The surface this binder covered, on a helix-turn-helix protein from Bacillota, was mostly helical, with a few hydrophobic side chains set among lysines, arginines and other polar residues. The binder was an 87-residue helical minibinder. All structures and binding effects described here were computed, and none was measured.

Target sequence: MSYIALNTKRLIQSKGLKQKRVAEKAGYNPKKFSDMLNGRKLITADDVLPIAEALEVSANDLLKRPNDIVIKSED

Starting binder: DAIFRRYGLNLPPEAAAVIRRGRRILREEGIDGVMRYSEREGFPEEVAEAIVNFLNALRNAEEEPDEPTADDVRFTSATFRRAMAAL

The two are predicted to dock like this:
Amino acid sequence: MSYIALNTKRLIQSKGLKQKRVAEKAGYNPKKFSDMLNGRKLITADDVLPIAEALEVSANDLLKRPNDIVIKSED
Amino acid sequence: DAIFRRYGLNLPPEAAAVIRRGRRILREEGIDGVMRYSEREGFPEEVAEAIVNFLNALRNAEEEPDEPTADDVRFTSATFRRAMAAL
């Protein structure tokens, strides 16, 4: 699972933001952004800063390993 | 479930139950709660990701129903059904 996509969705939901508005703030077509978050398009290192700025968080906040994913769901 | 009917989502009973519970958990505990729920159920990472994506698409569709969000609901529900069927 992409940590960047997961953290982006987490932050959008926790901050009460709208995904479409975040896409526009980051400079993305909303369709492209949705594809990125759903794993249909890659999120690259070049995407980290625009997304972090749109969410008003640090790049580290986007790159953090999700704590709960590690426990027992790994194969 | 009104949102399943709205988008023509014809989920098998077990898959529908996962999504109904997941939607409540998303509202109350956020995405972290959904990941904890997936861990408790023993879902593989691919299934857990499919659940998160489908729930997120449903949330977006409730907030701003439009054709792109409806497309996301249809795509993520199909992926979710395939992931559940592989269990």

The first mutant combined R36Q with N60D, and it underperformed the starting design badly in silico. Binder R36 had made no steady target contact, while N60 in helix 4 had hydrogen-bonded to target Q19 and rested against it. The mutant could not be placed reliably on the target. Losing the amide's hydrogen-bond donor may have mattered, but neither replacement was tested alone.

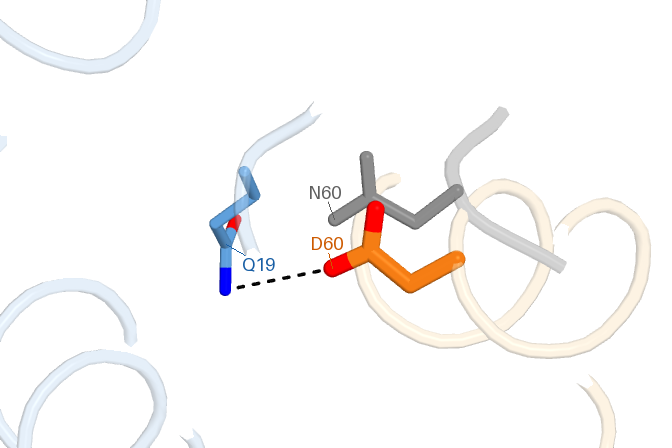
N60D beside target Q19, with the old side chain in gray, the new one in orange and the target's residues in blue. Only one of the repeated predictions is pictured each time, with dashes for its possible hydrogen bonds; a bond that most other predictions lack is treated as absent in the text.

Pairing M35L with R36M was predicted to be deleterious. In helix 3, M35 had touched target M1, whereas the shorter, branched leucine met target L6 instead. Position 36 still made no lasting contact, although an indirect effect from it could not be excluded.

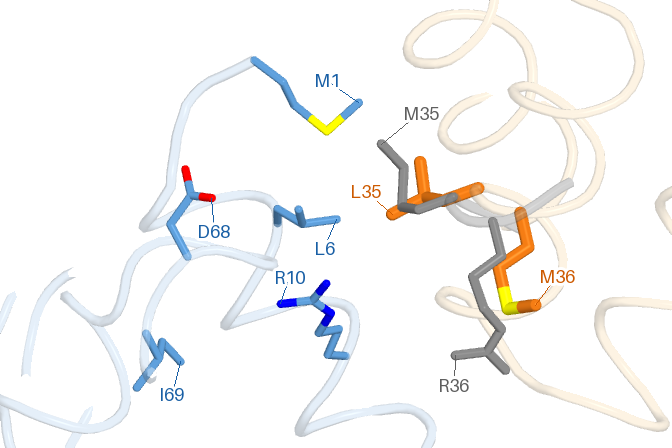
M35L and R36M, with target residues including M1, L6 and R10.

F43I together with N53Y underperformed by a wide margin in silico, leaving no trustworthy model of the complex. Binder F43 lay in a loop without steady target contact, but N53 in helix 4 had hydrogen-bonded to target K9 and leaned on N38. A bulky ring may have fitted that polar spot poorly.

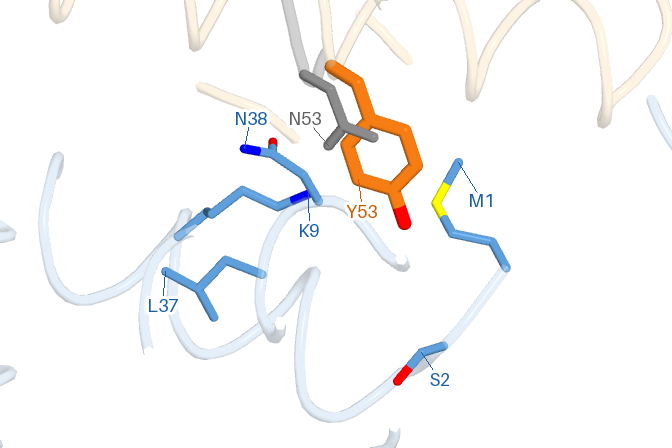
N53Y overlaid on the earlier pose, near target K9, L37 and N38.

On its own, R59I was predicted to be deleterious. The long arginine in helix 4 had reached target Q13, and isoleucine found no stable partner. Binder M35, E45 and E49 also lost contacts with target M1, which suggested a shift felt across the interface.

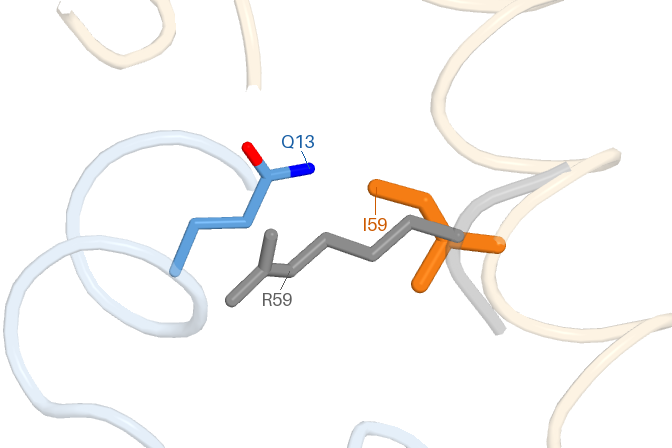
R59I next to target Q13.

The mutant carrying E46R and F75Y outperformed the starting design in silico. Binder position 46 had no steady target contact before or after. In helix 5, F75 had only grazed target R40, whereas tyrosine settled against both N38 and R40, although binder D66 lost its salt bridge to target K20. A ring with a polar tip plausibly suited those neighbours, but its effect was not separated from that of E46R. Both replacements were carried forward in the running best.

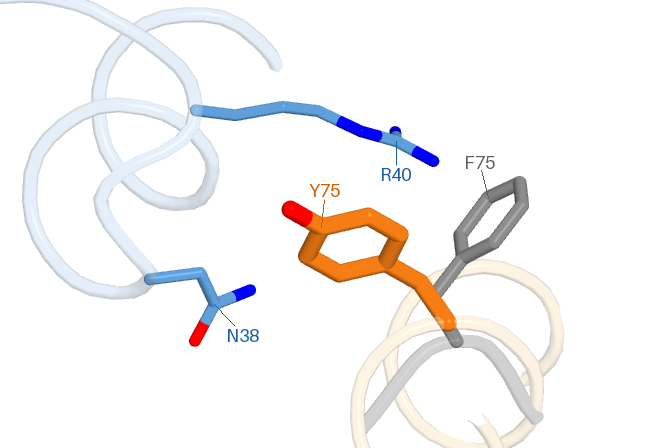
F75Y with target N38 and R40.

D72T was predicted to be strongly deleterious relative to the running best. The helix 5 aspartate had hydrogen-bonded to target S34 while sitting near the like charge of target D35. Removing that repulsion might have seemed attractive, yet no dependable binding mode emerged. Threonine's branching, which helices tolerate poorly, may have contributed.

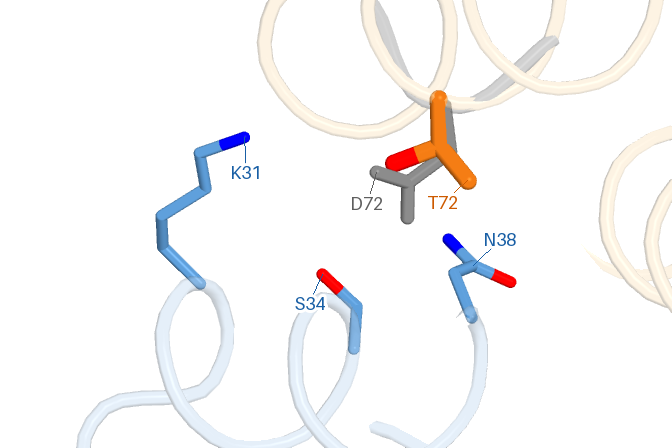
D72T superimposed on the earlier pose, with target K31, S34 and N38.

Combining E49I and R59A gave a mutant that heavily underperformed in silico. These helix 4 residues had rested against target M1 and Q13, respectively, and afterwards the binder's placement was uncertain. Both replacements shortened a side chain and removed a charge, so either could have been responsible.

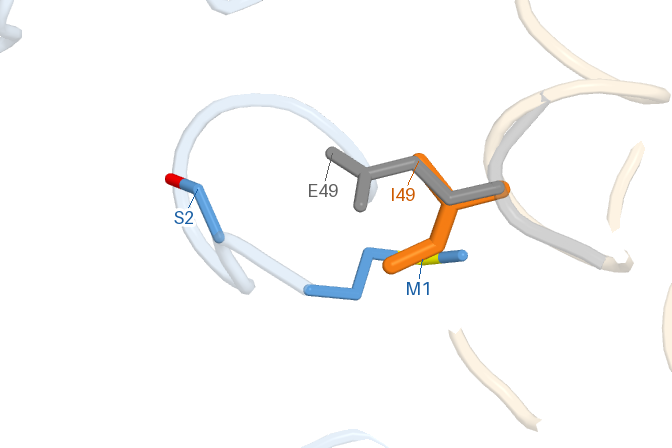
E49I laid over the earlier pose, beside target M1 and S2.

E49Y alone was predicted to be highly deleterious. Glutamate had lain against target M1, and with tyrosine no convincing complex formed. Taken with the isoleucine mutant, this hinted that the site near the target's N-terminus preferred a flexible, acidic side chain.

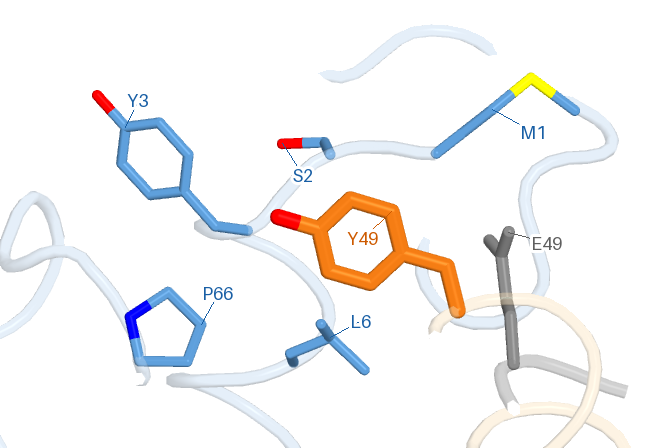
E49Y among target M1, S2, Y3 and L6.

D72N underperformed the running best severely in silico. Asparagine nearly matches aspartate in shape and could in principle have kept the hydrogen bond to target S34, yet the binder found no reliable position. Since both neutral replacements had fared so poorly, the charge itself probably mattered, perhaps because target K31 and R40 lay nearby.

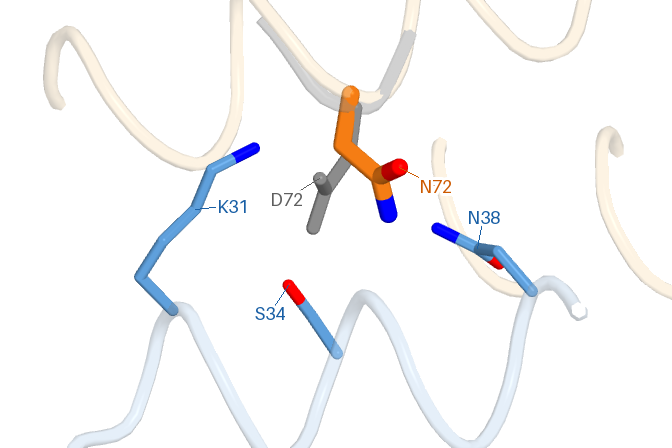
D72N mapped onto the earlier pose, with target K31, S34 and N38.

The prediction for T76N was strongly deleterious. Threonine in helix 5 had just brushed target N38, and asparagine brushed N38 and R40. Binder D66 and D72 gained salt bridges to target K20 and R40, but Y75 lost its packing against target N38. That loss may have counted, though the contacts did not clearly explain so large a drop.

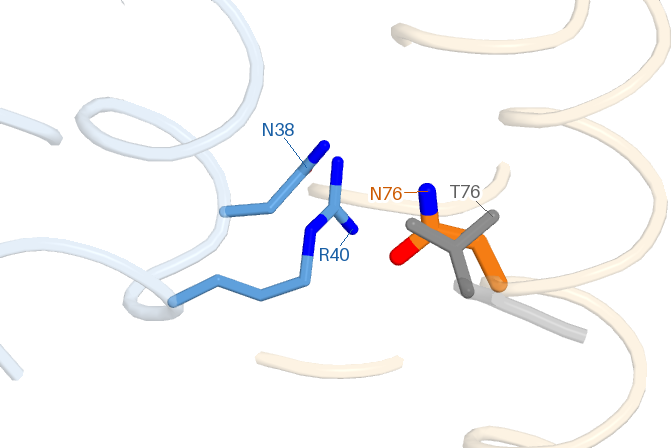
T76N near target N38 and R40.

A48G greatly underperformed in silico. The alanine's faint contact with target M1 vanished, as did the packing of binder E45 against M1 and of binder V52 against target K9. The same salt bridges appeared as with T76N, again without rescuing the mutant. Glycine favours flexibility and may have loosened helix 4.

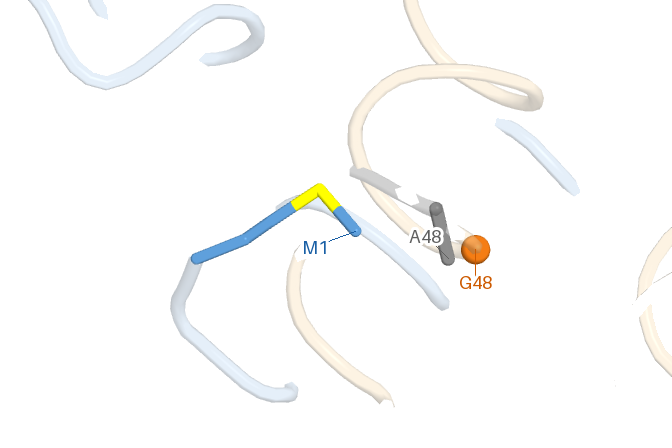
A48G beside target M1.

Together, I31T and N53S were predicted to be very deleterious. I31 in helix 3 had nestled against target K9 and R10, and N53 had hydrogen-bonded to K9. The mutant had no well-defined binding mode. Both replacements could have weakened the hold on that lysine, one by removing hydrophobic surface and the other by shortening the reach.

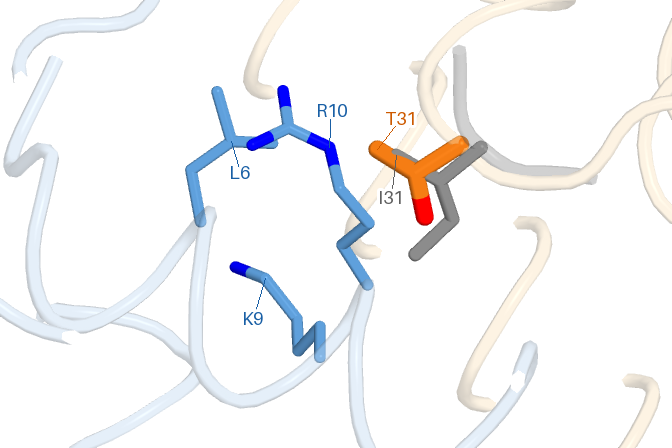
I31T overlaid on the earlier pose, with target L6, K9 and R10.

The double mutant I31L and D32I also underperformed drastically in silico, and its position on the target was unresolved. Both original residues had touched target R10, with D32 forming a salt bridge to it. Isoleucine cannot pair with that charge, which offered one explanation, although the altered shape at position 31 offered another.

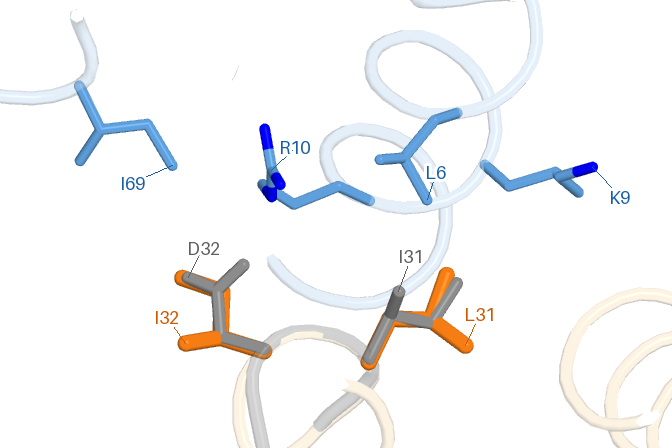
I31L and D32I on the earlier pose, near target L6, K9 and R10.

P68Q was predicted to be beneficial and became part of the running best. The proline in helix 5 had made no steady target contact, while glutamine reached target P30 and K31. Binder D66 also regained its salt bridge with target K20. The longer side chain, a less constrained backbone or both could have helped.

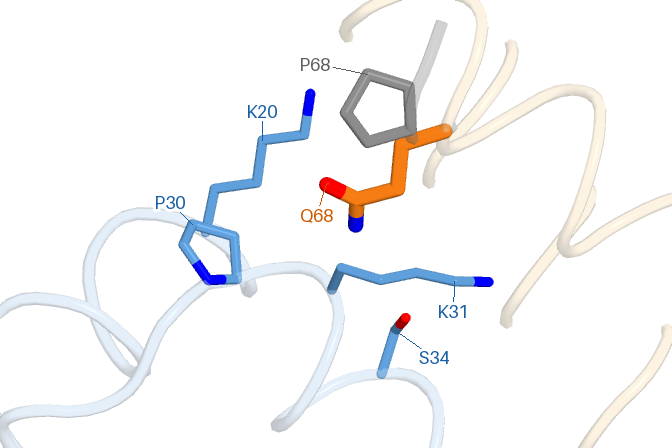
P68Q with target K20, P30, K31 and S34.

At the same position, Q68Y underperformed the new running best by far in silico. Tyrosine kept the contact with target K31 but lost P30, and binder T76 came away from target N38. New hydrogen bonds elsewhere, to target Q13 and N38, did not compensate. The rigid ring may have fitted less well than a slender glutamine.

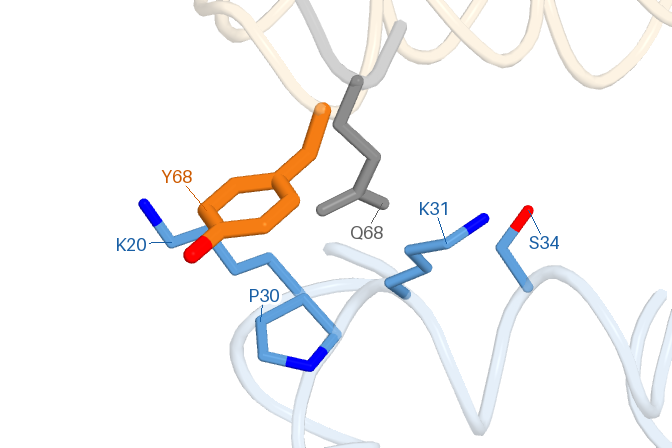
Q68Y with target K20, P30, K31 and S34.

N53H plus D71E was predicted to be severely deleterious. In helix 5, glutamate preserved the salt bridges that D71 had made with target K31 and R40. Histidine gave up the hydrogen bond to target K9, instead bonding to the backbone of target L37 and touching N38. That made position 53 the likelier cause, without clearing D71E.

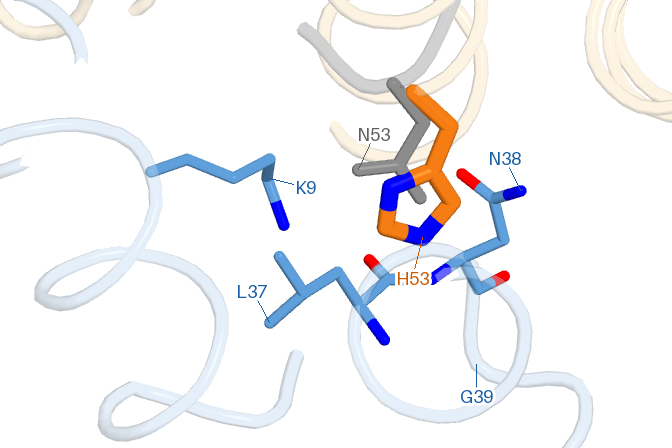
N53H among target K9, L37, N38 and G39.

Q68E underperformed the running best in silico. Glutamate formed a salt bridge with target K20 but abandoned glutamine's packing against P30 and K31. The charge apparently drew the side chain away from a more useful position.

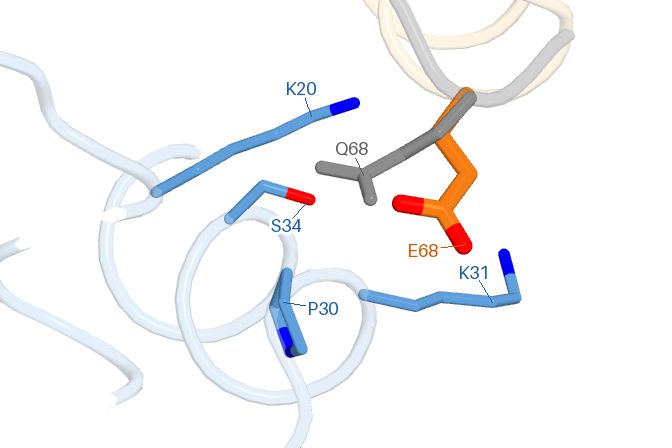
Q68E with target K20, P30, K31 and S34.

N53Y, this time alone, was predicted to be strongly deleterious. Tyrosine lay against target K9 and N38 but lacked asparagine's hydrogen bond to K9. Binder V52 also lost its packing against that lysine, and D71 lost its salt bridge to target K31. As with histidine, added bulk seemed a poor substitute for the original hydrogen bond.

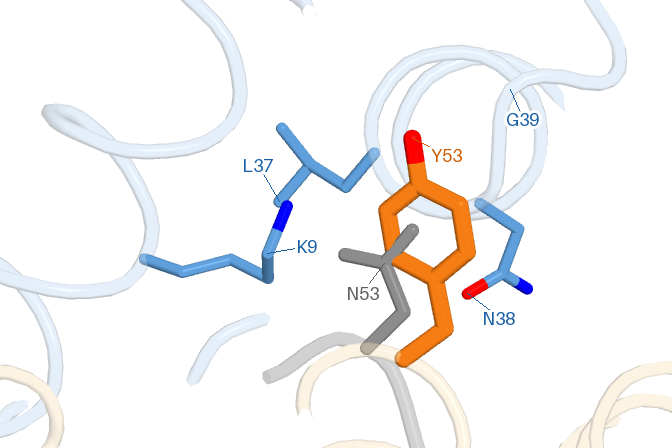
N53Y among target K9, L37, N38 and G39.

N56W outperformed the running best in silico and was kept. The helix 4 asparagine had touched target K9 and hydrogen-bonded to Q19. Tryptophan retained these contacts while extending over target I12 and Q13. Binder L26 and I31 gained backbone hydrogen bonds to Q13, and I31 reached target L6, although binder R59, N60 and Q68 lost packing against target Q13, Q19 and K31, respectively. The indole probably suited this site because it offered a broad nonpolar face along with a hydrogen-bond donor.

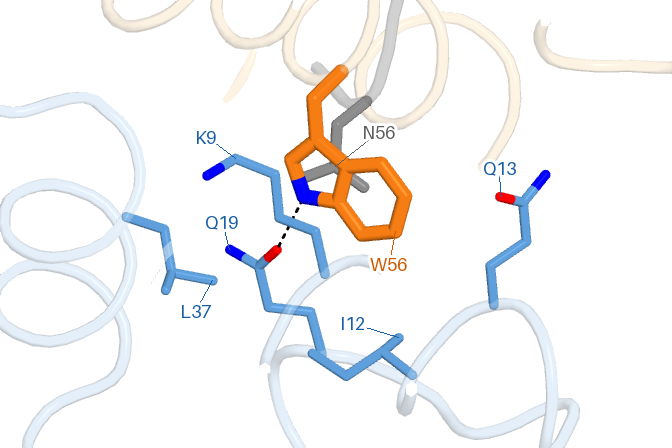
N56W with target K9, I12, Q13, Q19 and L37.

The best design overall carried E46R, N56W, P68Q and F75Y. It far outperformed the start in silico, and its interface was predicted with confidence.

Final binder: DAIFRRYGLNLPPEAAAVIRRGRRILREEGIDGVMRYSEREGFPERVAEAIVNFLWALRNAEEEPDEQTADDVRYTSATFRRAMAAL

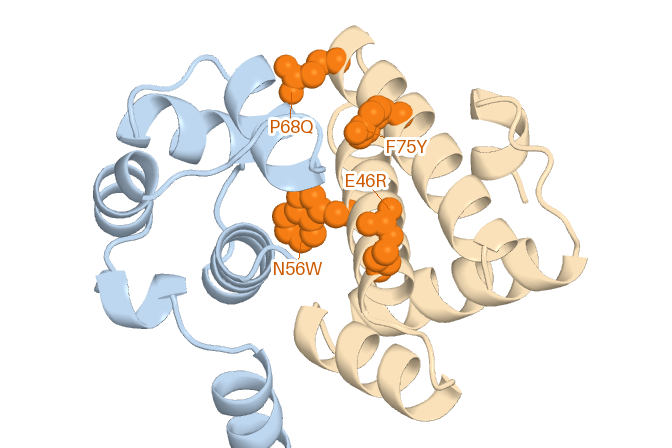
The final complex, with the target in pale blue, the binder in pale orange and the side chains that differ from the start as orange spheres.

Overall, the predictions favoured a binder that covered target M1, L6, K9 and I12 with hydrophobic side chains, supplied by I31, M35, V52 and a large aromatic, W56, that could still hydrogen-bond to target Q19. Around these they favoured small amides at binder positions 53 and 60, facing target K9 and Q19, and acids at 32 and 49, facing target R10 and the N-terminus. Helix 5 did best with a neutral, flexible glutamine at 68, aspartates at 71 and 72 near target K31, S34 and R40, and a tyrosine at 75 against target N38 and R40. The preferences at 31, 32, 35, 60, 71 and 75 rested on paired replacements, and that at 52 on contacts alone, so they were less certain.

The predictions argued against neutralizing binder D72, placing rings at 49, 53 or 68, shortening R59, putting glycine at 48 or swapping T76 for asparagine. They also gave no reason to trade existing packing for an extra salt bridge.